# Mutating a minibinder against FadE20_2

The target is the bacterial protein FadE20_2.

Target sequence: MAVPAENLLGQEGMGFIYLMQNLPQERISIAIMAAAGMESVLEQTLQYAKERKAFGRSIGSFQNSRFLLAELATEATVVRIMVDEFIKLHLAGKLTAEQAAMAKWYATEKQVYLNDRCLQLHGGYGYMREYPVARAYLDSRVQTIYGGTTEIMKEIIGRGLGV

Starting binder sequence: ESYAFSFLRRAILTFLKIARNAKNKEKVRDFLETFLDDSRVFIKAHYSGKDGDSDSDYTLNKEEVQELYDIMEEIERLIQ

All structures and binding outcomes here are computational predictions, and none has been measured.

## 1. Y58→F

The first mutant, Y58→F, ranks about level with the starting design, which remains the baseline. In a binder loop, Y58 lies against target R135 and hydrogen-bonds to target D139. Phenylalanine lacks the hydroxyl and loses that bond, but its ring touches target P132 as well as R135. Either the bond contributes little or the added packing makes up for it.

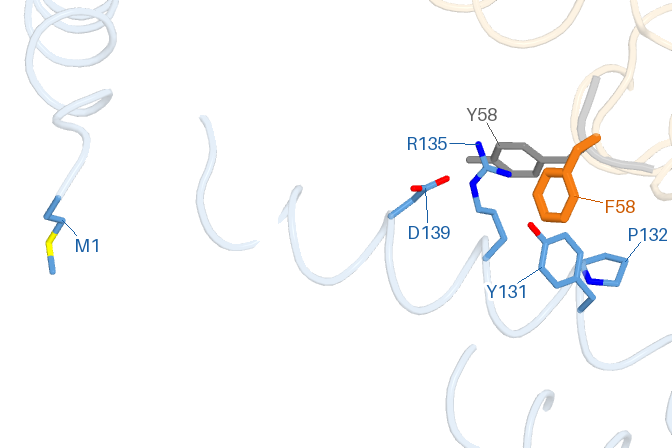
Binder Y58→F near target Y131, P132, R135 and D139, with the old side chain in gray, the new one in orange and target residues in blue. Only one of the repeated predictions is pictured each time, with dashes for its possible hydrogen bonds; only those that persist from model to model count as bonds in the text.

## 2. A11→V

A11→V is expected to hurt and is not kept. A11, in the binder's first helix, only grazes target M33 and A36. Valine makes fuller contact with M33, but the binder shifts and its F15 loses contact with target S29. The branched side chain may need more room than this spot offers.

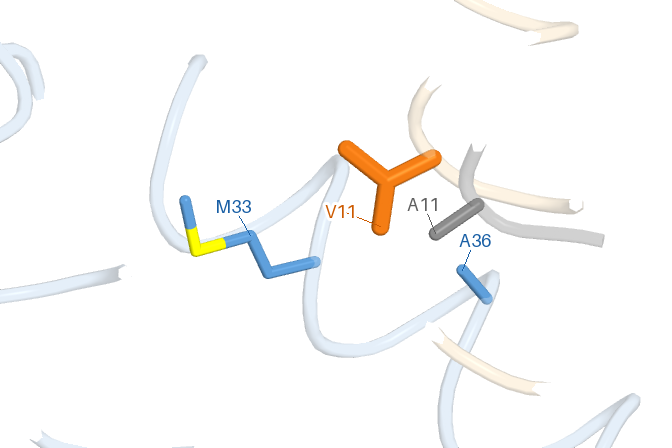
Binder A11→V beside target M33 and A36.

## 3. F7→I

The F7→I mutant ranks far lower, so the baseline stands. From helix 1, the binder's F7 ring spreads across M33, A36 and G37 of a target helix. Isoleucine retains only the G37 contact, and the pose moves. Hydrophobicity alone seems insufficient here: a shorter side chain that branches near the backbone does not cover the same surface.

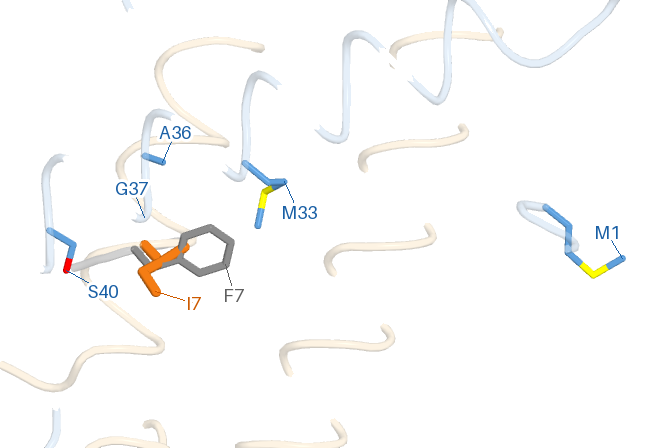
Binder F7→I with target M33, A36, G37 and S40.

## 4. Y3→Q, F15→M and F31→L

Together, Y3→Q, F15→M and F31→L are far inferior by the score and are dropped. In the baseline's first helix, Y3 rests on target S40, V41 and A136, and F15 on target S29 and I32. In its second, F31 meets target Q25, I28 and H90. The mutant cannot be placed reliably on the target. Removing so much aromatic surface is a plausible cause, but the mutations cannot be judged separately.

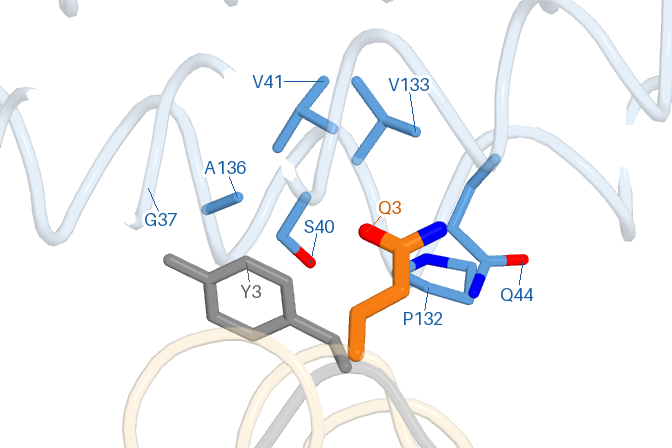
Binder Y3→Q among target S40, V41, Q44, P132, V133 and A136.

## 5. F31→A, F42→I and K44→A

Combining F31→A, F42→I and K44→A, all in binder helix 2, is expected to hurt greatly, and the baseline is unchanged. Alanine removes the ring that lies against target Q25, I28 and H90, whereas binder F42 and K44 have no consistent target contact to lose. No dependable complex emerges, so lost packing cannot be distinguished from an effect on the binder's own fold.

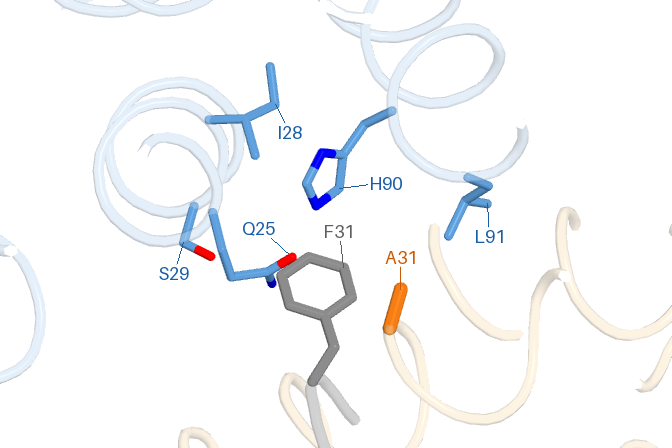
Binder F31→A facing target Q25, I28, S29, H90 and L91.

## 6. D57→L

With D57→L, the ranking is essentially unchanged, and the mutation is not adopted. Aspartate and leucine both touch target P132 from this binder loop position. Elsewhere, binder R10 gains a salt bridge to target E39, with no clear net benefit. Position 57 appears not to need a negative charge.

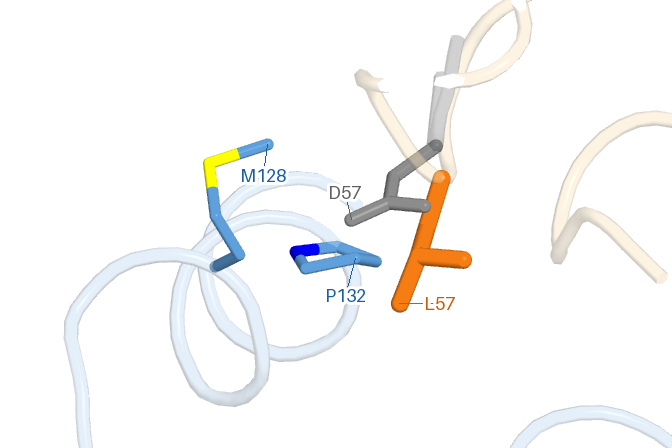
Binder D57→L near target M128 and P132.

## 7. F15→T

F15→T ranks far below the baseline and is discarded. The binder's F15 reaches from helix 1 to target S29 and I32, while threonine makes no lasting contact with the target. The pose shifts, bringing binder F35 against I32. A small polar side chain probably cannot fill the space the ring occupies, and the new contact does not appear to compensate.

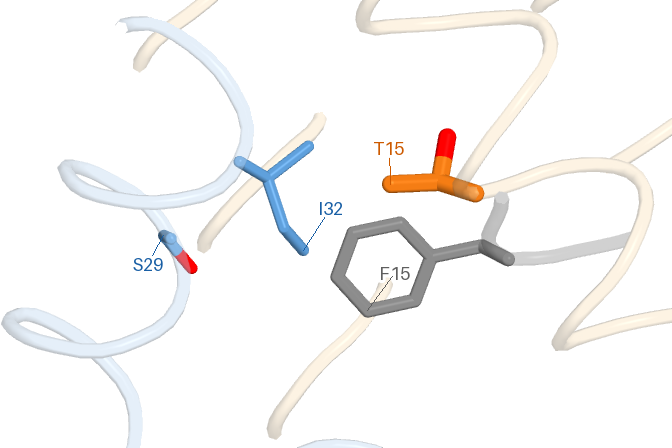
Binder F15→T opposite target S29 and I32.

## 8. F7→I, I18→M and D30→Y

The mutant carrying F7→I, I18→M and D30→Y is far inferior by the score, leaving the baseline in place. Besides altering the ring over target M33, A36 and G37, it replaces binder I18, which meets target I87 and L91 from helix 1, and binder D30, which brushes target Q25 from helix 2. Its pose is uncertain. F7→I is very costly alone and may be enough to explain this result.

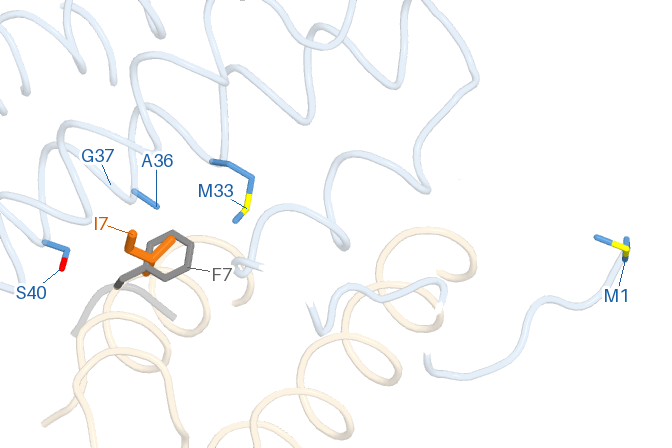
Binder F7→I alongside target M33, A36, G37 and S40.

## 9. T14→G, F31→T and D57→M

T14→G, F31→T and D57→M jointly rank far lower and are set aside. In the baseline, T14 of helix 1 touches target I32 and hydrogen-bonds to target R80. Binder F31 covers target Q25, I28 and H90, and binder D57 meets target P132. The mutant has no trustworthy pose. Glycine may loosen the helix and threonine offers less surface than phenylalanine, but neither effect is isolated.

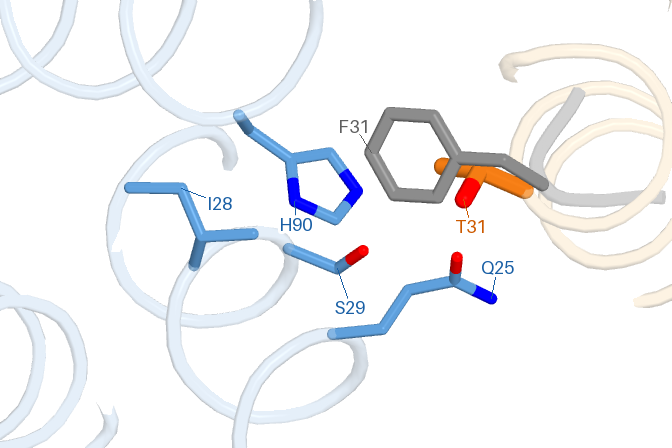
Binder F31→T, laid onto the earlier design's pose, with target Q25, I28, S29 and H90.

## 10. F7→Q

F7→Q is expected to help greatly, and this mutant becomes the baseline. Glutamine preserves the ring's contacts with target M33, A36 and G37 and adds a hydrogen bond to the backbone of M33. Elsewhere, the backbone of binder Y3 bonds to target S40, binder L8 reaches M33, and binder D30 bonds to target Q25, although binder F15 loses target S29.

Unlike isoleucine, glutamine seems to have the reach to cover this patch, and unlike phenylalanine, it has an amide to offer the target's backbone. A surface lined with nonpolar side chains can still hold a polar partner.

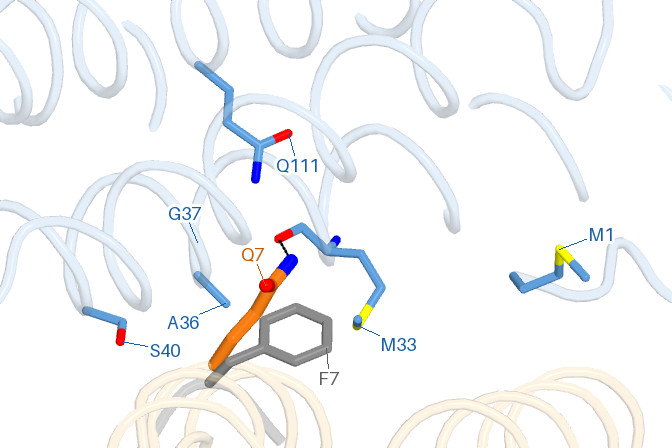
Binder F7→Q with target M33, A36, G37, S40 and Q111.

## 11. R10→E, V41→P and A45→S

Against the new baseline, R10→E, V41→P and A45→S rank far lower and are not kept. Binder R10, in helix 1, lies along target A36, E39 and S40 and forms a salt bridge with target E43. Binder V41 and A45 make no regular target contact. The mutant's placement is unresolved, and there are two likely causes: glutamate could be repelled by the acidic patch, and proline could disrupt binder helix 2.

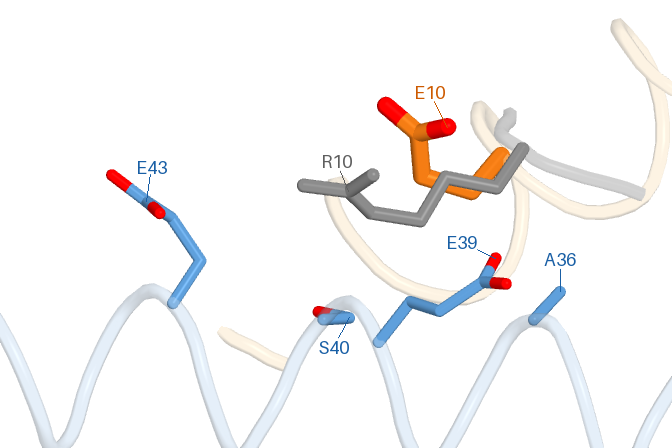
Binder R10→E near target A36, E39, S40 and E43.

## 12. A11→W, D30→H and Y58→F

The combination of A11→W, D30→H and Y58→F is expected to hurt severely, so the baseline holds. Before mutation, binder A11 touches target M33, binder D30 hydrogen-bonds to target Q25, and binder Y58 bonds to target D139 while lying against target P132, R135 and A136. No reliable arrangement is found afterward. Crowding by tryptophan is a reasonable suspicion, since even valine is unfavorable at position 11, but the other mutations may contribute.

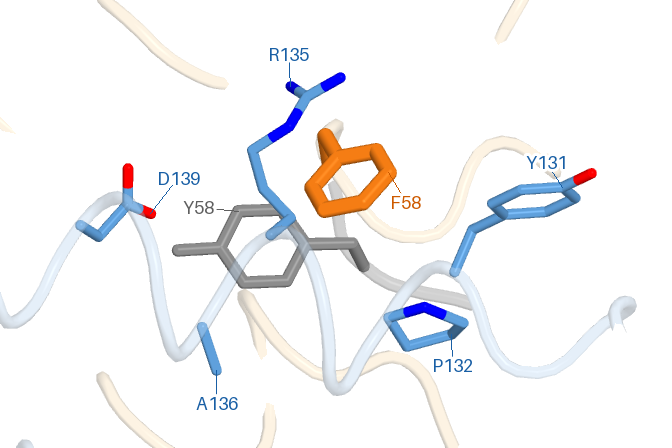
Binder Y58→F among target Y131, P132, R135, A136 and D139.

## 13. A11→V

Now made in the Q7 background, A11→V is far inferior by the score and is again rejected. Binder A11 already rests against target M33, and with valine there is no convincing pose. The penalty is larger than in the starting design, perhaps because helix 1 now fits more closely and has less room for extra bulk.

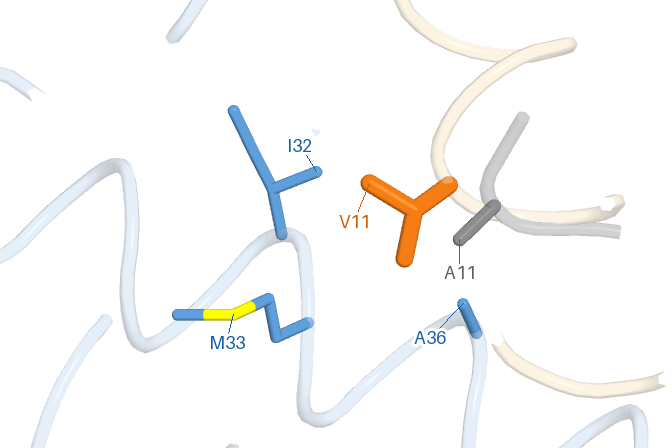
Binder A11→V beside target I32, M33 and A36.

## 14. Q7→K

Q7→K ranks far lower, and glutamine stays. Lysine still touches target M33, A36 and G37, but the hydrogen bond to the M33 backbone disappears. Binder Y3 trades its backbone bond to target S40 for simple packing, and binder L8 and F42 lose M33. A long side chain is apparently not enough: the neutral amide seems to suit this site better than a charged amine.

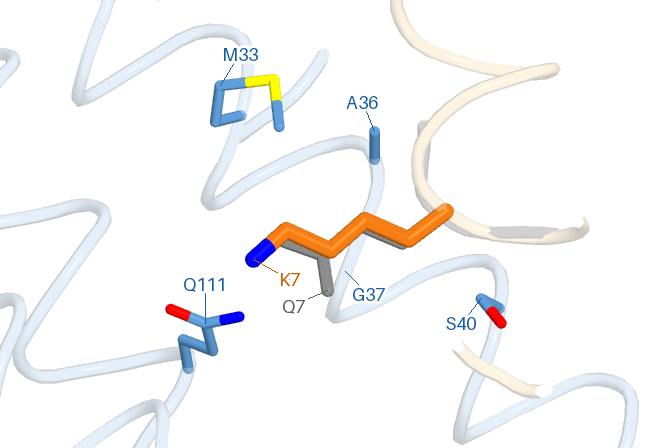
Binder Q7→K with target M33, A36, G37, S40 and Q111.

## 15. S2→H, V41→D and D55→W

S2→H, V41→D and D55→W are together expected to hurt greatly and are not carried forward. Binder position 2 skims target Q44 either way, and binder position 41 still has no steady partner on the target. In the binder loop, W55 replaces a salt bridge to target R135 with packing against it and backbone hydrogen bonds to target Y131 and R135.

Binder V28 gains contact with target L91, but binder L8 and F42 lose target M33, and binder H46 loses its bond to target D139. The losses seem to outweigh the gains, though no single mutation can be blamed.

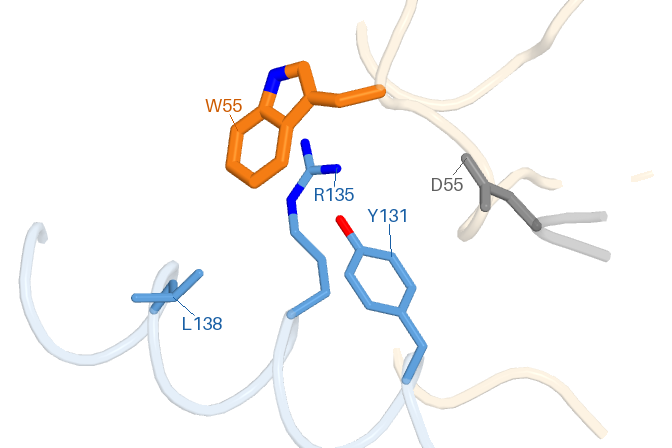
Binder D55→W, with the old binder laid onto the new pose, near target Y131, R135 and L138.

## 16. R10→H

By the score, R10→H is far inferior, so arginine is retained. Histidine still touches target A36 and S40, but it loses target E39 and makes a hydrogen bond to target E43 in place of the salt bridge. Binder Q7 also loses both its bond and its packing with target M33, while binder Y3 loses its backbone bond to S40 and gains target A136. Arginine's length and charge probably help seat this whole stretch of helix 1.

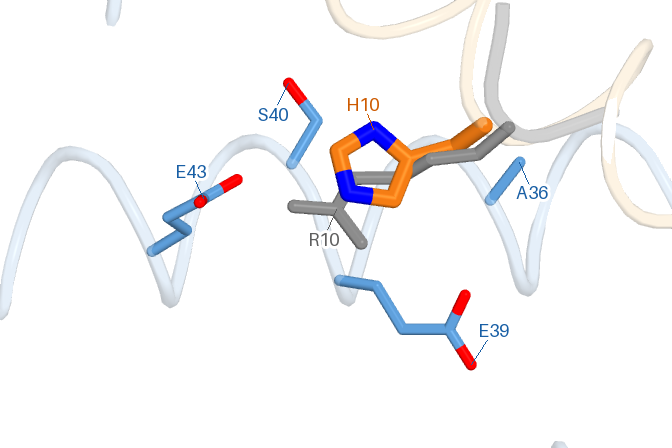
Binder R10→H facing target A36, E39, S40 and E43.

## 17. V28→S, F31→A and D57→Q

The mutant with V28→S, F31→A and D57→Q ranks higher and becomes the baseline. Binder position 28, in helix 2, still only brushes target L91, and loop position 57 still meets target P132. The larger change is at binder position 31, where ring contacts with target Q25, I28, H90 and L91 give way to a backbone hydrogen bond to Q25.

Binder Y3, T14 and F15 gain packing against target S40, R80 and L91, respectively, while binder I18 loses L91 and binder D30 its bond to Q25. Removing the ring may let the helices settle differently, but the credit belongs to the mutations as a group. F31→A also appears in the much lower-ranked mutant 5, so a poor combination does not rule out each of its members.

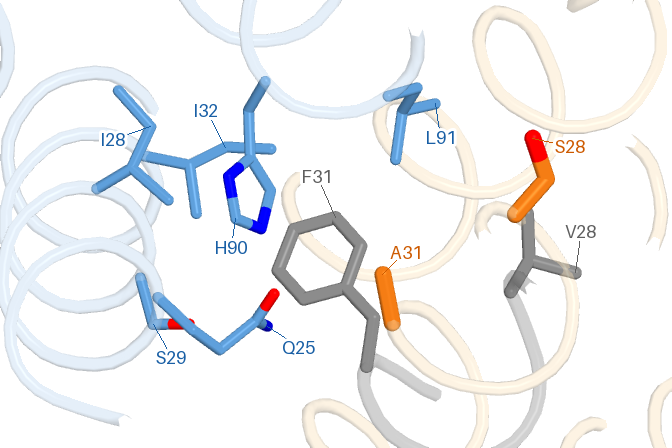
Binder F31→A and V28→S with target Q25, I28, S29, I32, H90 and L91.

## What the predictions favor

The best design overall is mutant 17, which carries F7→Q, V28→S, F31→A and D57→Q. It ranks far higher than the start, and its interface is predicted with confidence.

Final binder sequence: ESYAFSQLRRAILTFLKIARNAKNKEKSRDALETFLDDSRVFIKAHYSGKDGDSDSQYTLNKEEVQELYDIMEEIERLIQ

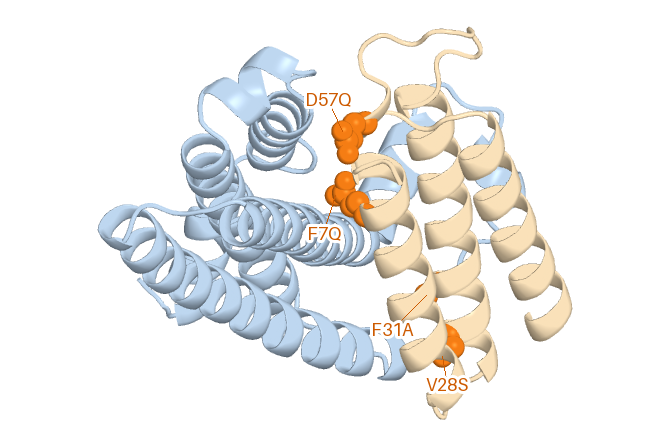
The final complex, with the target in pale blue, the binder in pale orange and side chains that differ from the start as orange spheres.

The predictions favor a binder whose first helix lies closely along the target helix bearing I32, M33, S40 and E43. The clearest preferences on the binder are glutamine at 7 to bond with the target's M33 backbone, arginine at 10 to pair with target E43, a small alanine at 11, and a large hydrophobic ring at 15 against target I32 and L91.

Binder Y3, S6, L8, T14, I18, F35 and F42 extend the modelled interface, though none is tested alone. In the binder loop, D55 pairs with target R135, while positions 57 and 58 appear more forgiving, accepting leucine and phenylalanine respectively in the starting design. Binder position 31 needs no ring when accompanied by Q7, S28 and Q57.

The predictions disfavor isoleucine or lysine at binder position 7, histidine at 10, added bulk at 11 and threonine at 15. Charge reversal at 10 and glycine or proline within the helices also look risky, although that evidence comes only from combined mutations.